The target is a HIT domain-containing protein.

Target sequence: MENSCLFCRIVSGEIPATVVHRTETTVAFRDIDPKAPTHVLVIPVAHHADVVALAADPSAAADVLATAAAVAEKEGLTGGFRLIFNTGRDSGQEVFHVHAHVLGGTPLGPMLAGQ

Starting minibinder sequence: SAIERSDREDRYRLRWVMKRLKRAARRNSSEAPSIMRLFKKLFAEFLAKRKANGLPPASESDFL

Structure prediction before any mutation:
Amino acid sequence: MENSCLFCRIVSGEIPATVVHRTETTVAFRDIDPKAPTHVLVIPVAHHADVVALAADPSAAADVLATAAAVAEKEGLTGGFRLIFNTGRDSGQEVFHVHAHVLGGTPLGPMLAGQ
Amino acid sequence: SAIERSDREDRYRLRWVMKRLKRAARRNSSEAPSIMRLFKKLFAEFLAKRKANGLPPASESDFL
């Protein structure tokens, strides 16, 4: 567990978050600044900086995807949802503990703004 | 740089905790005092780290 990492501290309970799903290897919690009616972050308990690092841990990667699917079902996203990993500066990543955004509950528009 | 990346993550953490505090205060939650204490602790750590890294001091008001 990384002492300076916000998301590690959310996993431990030191920093409060609205947790919606938890397994032994993953935590899912609501984004503090949601961009859609459903905006949940799905993270591994193990600290991996980004999706590249996560890919090297296949069981953790599978667990993150399984939890994302469970969250989408629990949130009633029958019209579909978007699953996003933002990686690095060009993607706006600010927390270097890998997280999948589960976005839904409304039509989400084009993949990129200005379409 | 590693220093700039670490600093951005620290600022994001402070913004997260401040948003939780504002929500708790708005709702008159009994959790607000403990979240304020957490913010103060994290902000003190942040200032010390910025000084050690040669960065200008920050103010708590930057996160309000």

Every structure and binding outcome here is a computational prediction, and none comes from an experiment.

## Round 1: Tyr12→Asp

What happens when Tyr12, on the binder's first helix, becomes aspartate?

Prediction: The swap is expected to hurt. Tyr12 rests against the target's Leu6, Glu94 and Val95, whereas the aspartate variant cannot be placed reliably. A short acid probably covers the two hydrophobic residues poorly and may repel Glu94. The starting design remains the running best.

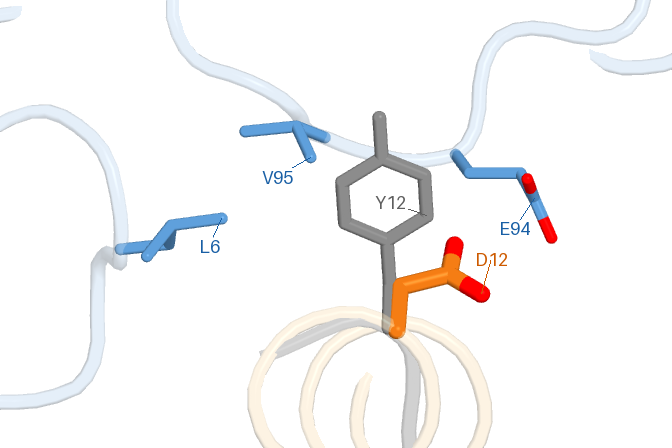
Tyr12→Asp is overlaid on the earlier pose, with the old side chain gray, the new one orange, and target Leu6, Glu94 and Val95 blue. Each close-up shows one of several predicted models, with close polar atoms joined by dashes; some don't hold up in repeat predictions, and the text doesn't count them.

## Round 2: Tyr12→Lys

How does a positive charge fare at the same binder position?

Prediction: Tyr12→Lys underperforms in silico. Lysine could in principle pair with target Glu94, but no dependable binding arrangement emerges. With both charges faring worse, the likely common cause is the loss of the ring against target Leu6 and Val95.

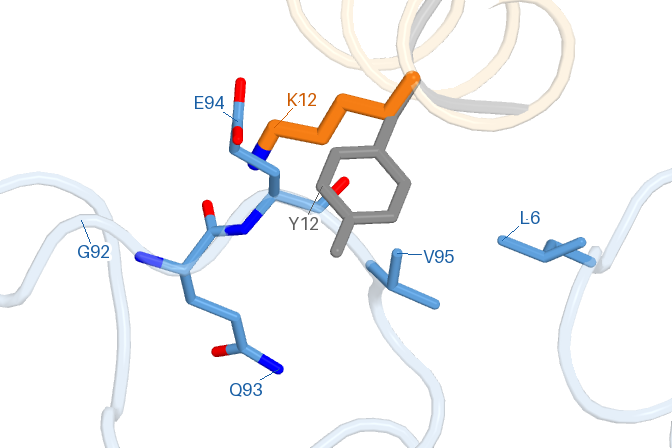
Tyr12→Lys is overlaid on the earlier pose near target Leu6, Glu94 and Val95.

## Round 3: Glu9→Asp

What comes of shortening the binder's Glu9 while keeping its charge?

Prediction: With Glu9→Asp, predicted affinity is lower. Glu9, on the first helix, lies against target Val95, and the variant's placement is uncertain. Aspartate has one less methylene group and may be too short to make that contact.

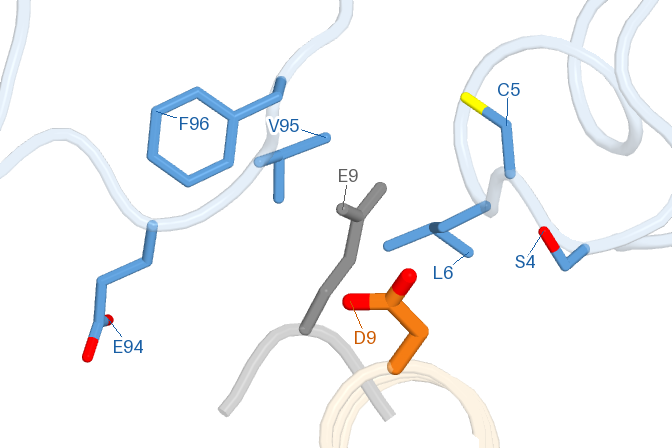
Glu9→Asp is shown with nearby target residues, including Glu94, Val95 and Phe96.

## Round 4: Arg20→Met

What if methionine replaces Arg20 on the binder's first helix?

Prediction: The swap is expected to help, and it enters the running best. Arginine contacts target Pro16, Ala17 and Ile32 and hydrogen-bonds to Thr18. Methionine gives up the hydrogen bond but keeps the other three contacts, and an uncharged chain plausibly suits that nonpolar patch better. Elsewhere, binder Val17 loses its packing against target Ile15, and binder Lys41 its salt bridge to target Glu14.

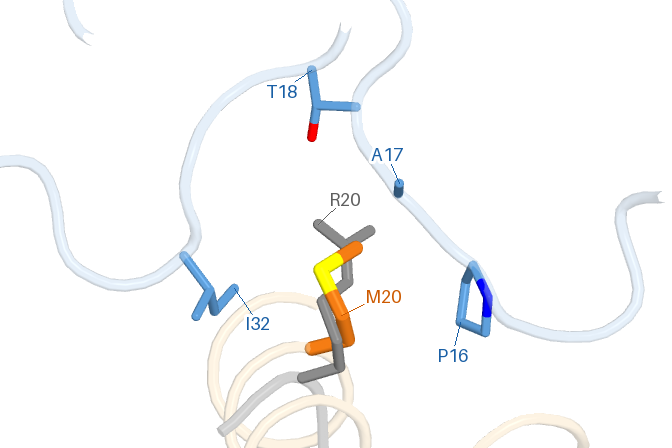
Arg20→Met is shown beside target Pro16, Ala17, Thr18 and Ile32.

## Round 5: Lys41→Tyr

How does the binder's second helix respond to tyrosine in place of Lys41?

Prediction: Lys41→Tyr lowers predicted affinity. The lysine only grazes target Glu14 in the running best, yet the variant has no trustworthy placement. Some attraction between the opposite charges may be lost, though so faint a contact leaves the cause unclear.

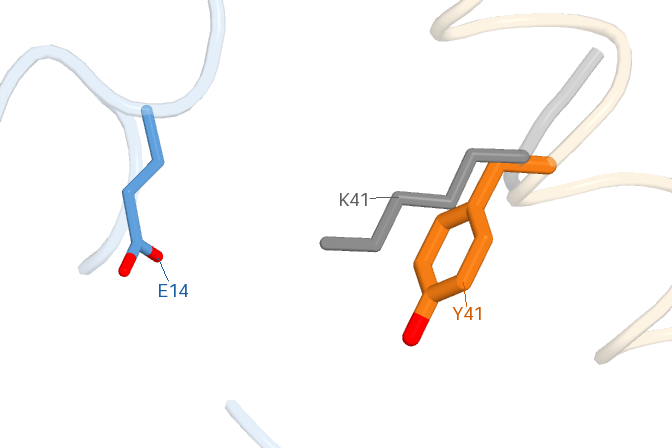
Lys41→Tyr appears next to target Glu14.

## Round 6: Leu38→Tyr

What does an aromatic ring do in place of the binder's Leu38?

Prediction: Leu38→Tyr is expected to hurt badly. Leucine reaches from the second helix to target Ile15, and with tyrosine the binder's position becomes uncertain. A longer, rigid side chain with a polar tip probably fits this aliphatic contact poorly.

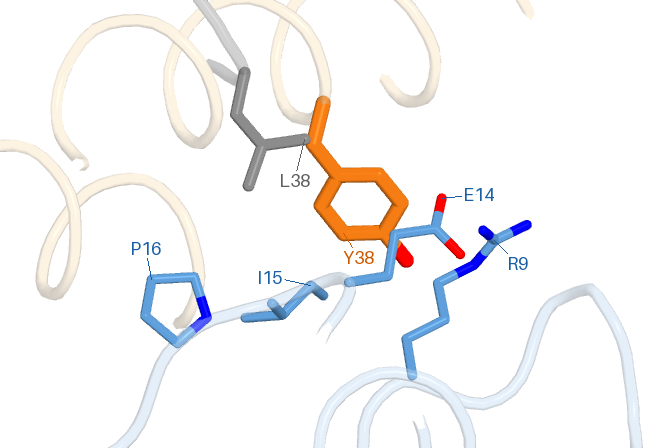
Leu38→Tyr is shown with target Arg9, Glu14, Ile15 and Pro16.

## Round 7: Val17→Ala

What follows from trimming the binder's Val17 to alanine?

Prediction: The variant underperforms in silico. Val17, on the first helix, only brushes target Ile15, and the alanine version gives no reliable complex. That light contact explains little, but valine's size may help seat the neighbouring side chains.

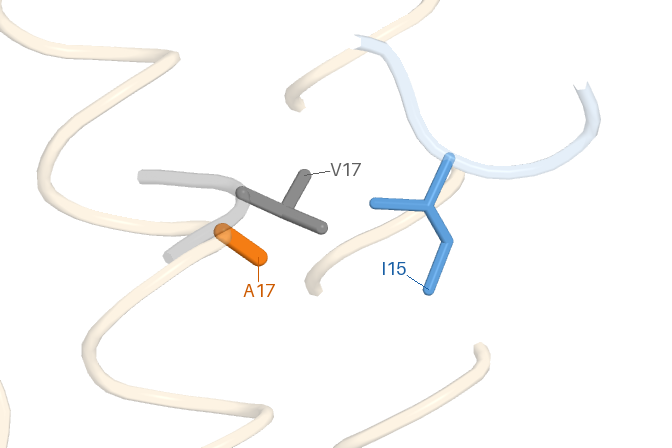
Val17→Ala appears beside target Ile15.

## Round 8: Arg23→Met

How does methionine compare with Arg23, farther along the binder's first helix?

Prediction: Arg23→Met outperforms in silico and is carried forward with Met20. Arginine's hydrogen bond to target Thr18 gives way to a glancing contact, and binder Met20 loses its packing against target Ile32. These contacts do not account for the gain.

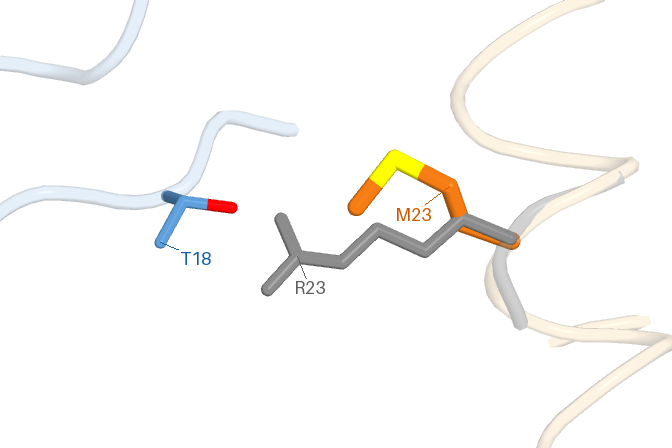
Arg23→Met is shown next to target Thr18.

## Round 9: Tyr12→Ser

What happens if the binder's position 12 has a hydroxyl without a ring?

Prediction: Predicted affinity is far lower with Tyr12→Ser. In the running best, tyrosine covers target Leu6 and Val95, while the serine variant cannot be positioned with confidence. Serine is probably too small and polar to replace that hydrophobic surface.

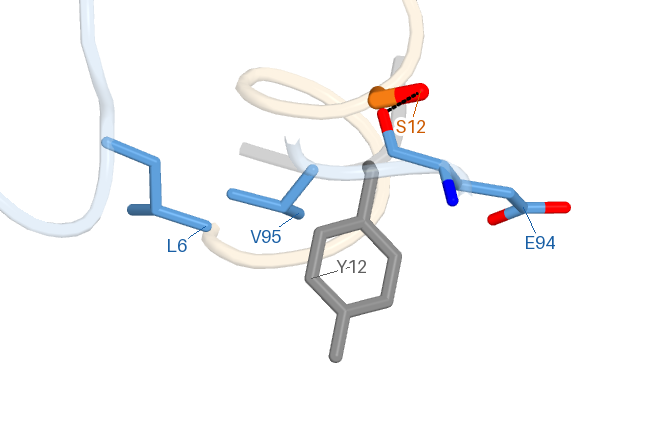
Tyr12→Ser is shown among target Leu6, Glu94 and Val95.

## Round 10: Trp16→Phe

How does a smaller aromatic side chain fare in place of the binder's Trp16?

Prediction: Trp16→Phe underperforms by a wide margin in silico. From the first helix, tryptophan nestles among target Leu6, Ile10, Phe29 and Ile32 and hydrogen-bonds to the backbone of target Pro16. No convincing bound arrangement appears for phenylalanine. It likely fills the pocket less well and cannot donate the hydrogen bond, two effects this swap does not separate.

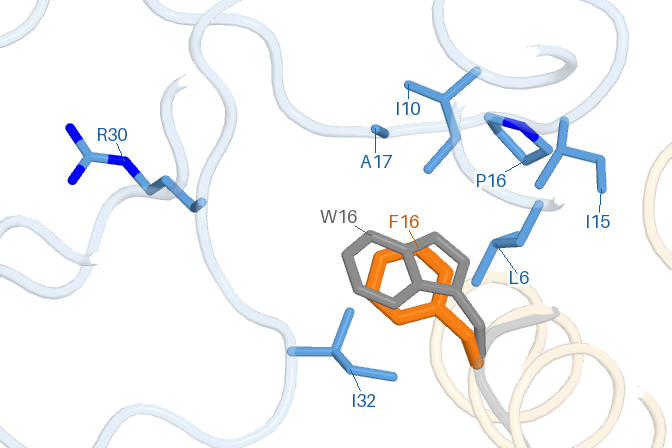
Trp16→Phe is overlaid on the earlier pose near target Leu6, Ile10, Pro16 and Ile32.

## Round 11: Val17→Leu

What if the binder's Val17 grows to leucine?

Prediction: This swap is expected to hurt. Valine's faint contact with target Ile15 is replaced by leucine packing against target Pro16. Since alanine also fares worse, the position may prefer valine's size and shape to simply having more contact.

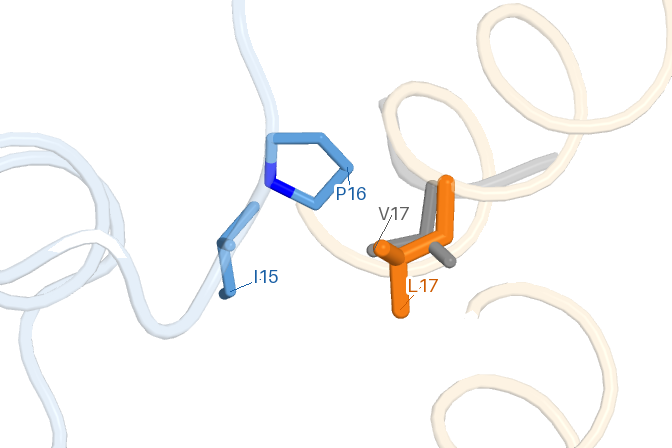
Val17→Leu appears with target Ile15 and Pro16.

## Round 12: Arg13→Met

What is the effect of exchanging Arg13, on the binder's first helix, for methionine?

Prediction: Predicted affinity is far higher, and Met13 joins Met20 and Met23 in the running best. Arginine contacts target Leu6 and Ile15 and hydrogen-bonds to the backbone of Ser4, but it also sits near the target's positively charged Arg9. Methionine loses the hydrogen bond, keeps both hydrophobic contacts and lies against Arg9. Relief of charge repulsion is a likely reason for the gain.

Other contacts shift too. Binder Tyr12, Trp16 and Val17 gain packing against target Glu94, Asp31 and Ile15, respectively. Target Pro16 loses its hydrogen bond with binder Trp16 and its contact with binder Ile35, while binder Met20 leaves target Ala17.

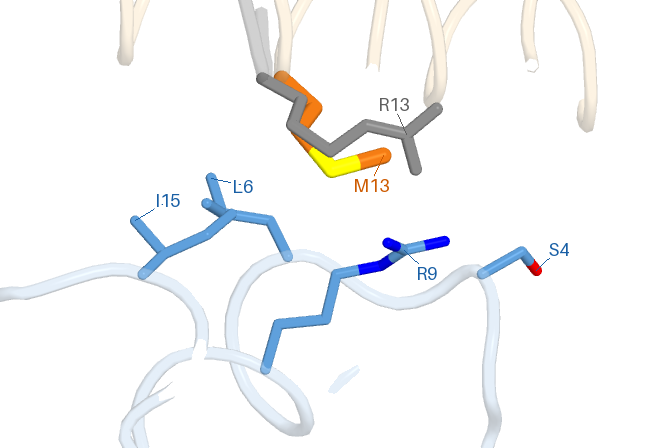
Arg13→Met is shown among target Ser4, Leu6, Arg9 and Ile15.

## Round 13: Leu42→Trp

What does tryptophan do in place of Leu42 on the binder's second helix?

Prediction: Leu42→Trp is expected to hurt greatly. Leucine sits against target Ile15, whereas tryptophan leans on target Arg9, which loses its contact with binder Met13. Binder Trp16 also loses contact with target Phe7. The large ring seems to disturb the hydrophobic fit, and new polar contacts, including a salt bridge from binder Arg15 to target Glu94, do not compensate.

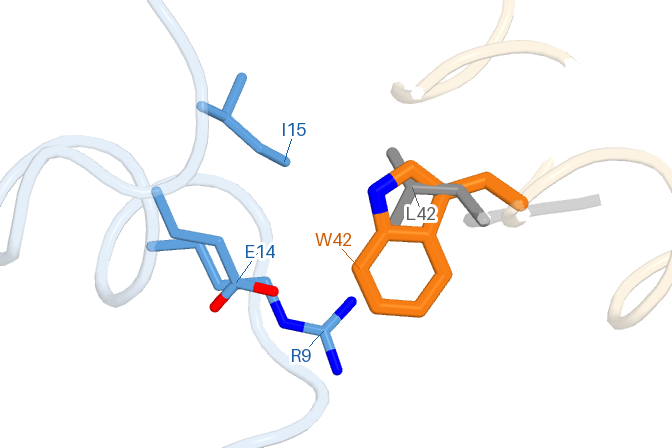
Leu42→Trp appears with target Arg9, Glu14 and Ile15.

## Round 14: Lys19→Asp

What comes of reversing the charge at Lys19 on the binder's first helix?

Prediction: Lys19→Asp gives lower predicted affinity. Lysine lies along target Ile32 and forms a salt bridge with target Asp33. Aspartate hardly reaches Ile32 and loses the bridge, suggesting that length and positive charge may both be useful here.

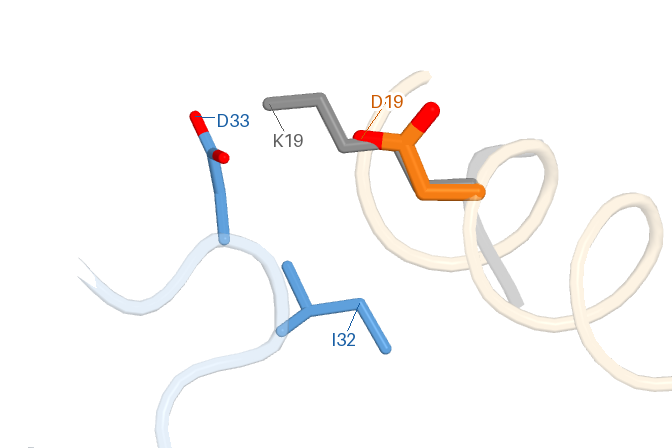
Lys19→Asp is shown beside target Ile32 and Asp33.

## Round 15: Tyr12→Phe

What happens if the binder's Tyr12 keeps its ring and drops its hydroxyl?

Prediction: Predicted affinity is about the same with Tyr12→Phe, and the running best keeps tyrosine. Both rings contact target Leu6, Glu94 and Val95, which suggests that the ring does the work and the hydroxyl adds little.

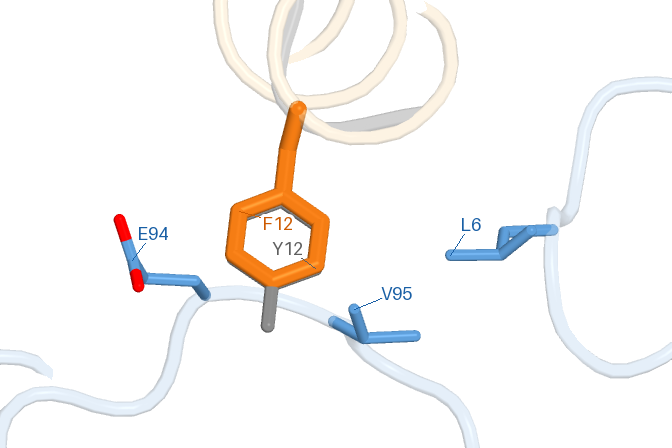
Tyr12→Phe appears among target Leu6, Glu94 and Val95.

## Round 16: Met36→Leu

How does leucine compare with Met36 on the binder's second helix?

Prediction: The two perform about equally in silico, so Met36 stays. Neither makes a consistent contact with the target, which probably explains why exchanging these similar hydrophobic residues matters little.

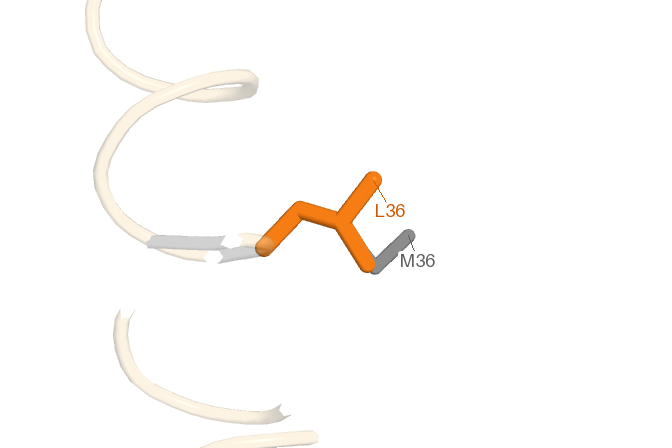
Met36→Leu is shown with no target residue close enough to be drawn.

## Round 17: Tyr12→Ser

How does serine fare at binder position 12 now that Met13 is its neighbour?

Prediction: Tyr12→Ser again underperforms heavily in silico. Serine hydrogen-bonds to target Glu94 but gives up the ring's packing against Leu6, Glu94 and Val95. Among other shifts, binder Arg15 gains a salt bridge to target Glu94, and binder Leu42 loses contact with target Ile15. The added polar contacts appear to be a poor substitute for aromatic packing.

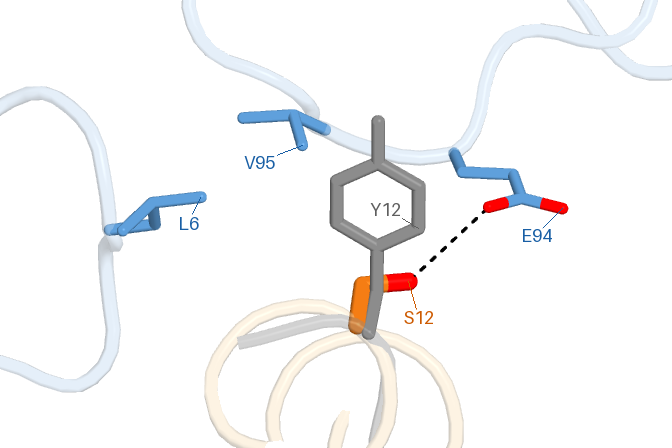
Tyr12→Ser is shown beside target Leu6, Glu94 and Val95.

## Round 18: Arg5→Tyr

What if tyrosine replaces Arg5, near the start of the binder's first helix?

Prediction: Arg5→Tyr is expected to make little difference and is not carried forward. Either side chain rests against target Phe96, so this contact seems not to depend on a positive charge.

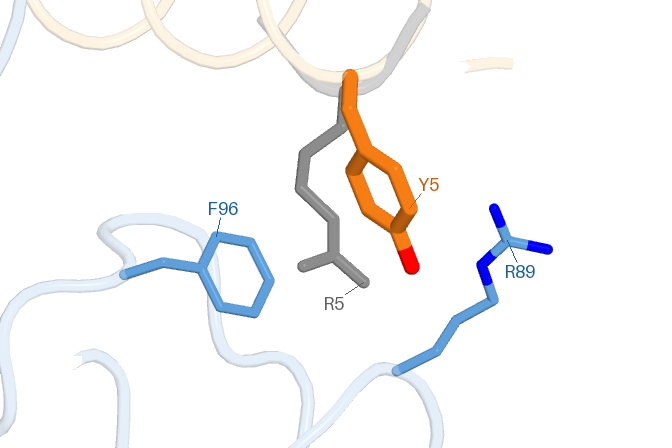
Arg5→Tyr appears with target Arg89 and Phe96.

## The overall best

The best design carries Arg13→Met, Arg20→Met and Arg23→Met. Its predicted affinity is far higher than the starting design's, and its interface is modelled with confidence.

Final sequence: SAIERSDREDRYMLRWVMKMLKMAARRNSSEAPSIMRLFKKLFAEFLAKRKANGLPPASESDFL

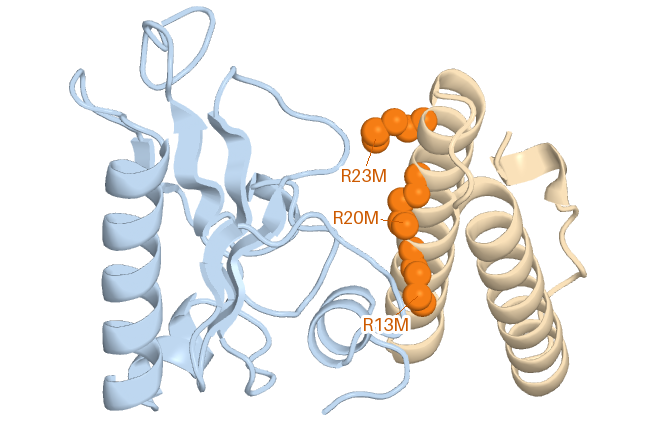
The final complex shows the target in pale blue and the binder in pale orange, with the changed side chains Met13, Met20 and Met23 as orange spheres.

## What does this target want from a binder?

The predictions favor a hydrophobic face on the binder's first helix, built around two aromatic residues. Position 12 takes tyrosine or phenylalanine against target Leu6, Glu94 and Val95. Position 16 prefers tryptophan, in the pocket lined by target Leu6, Phe7, Ile10, Phe29 and Ile32. Methionine is favored over arginine at binder positions 20 and 23, both touching target Ile32 in the final model, and most strongly at 13, beside target Arg9.

Around target Ile15, the predictions favor the binder's aliphatic Val17, Leu38 and Leu42. They also favor keeping binder Lys19 and Lys41 opposite target Asp33 and Glu14, and glutamate over aspartate at binder position 9. Binder positions 5 and 36 each tolerate the one alternative tried.

On the binder, the predictions argue against losing the ring at 12, shrinking it at 16, resizing Val17, placing bulky aromatics at 38 or 42, and setting a like charge against the target at 13 or 19. An extra hydrogen bond or salt bridge is not expected to make up for lost hydrophobic fit.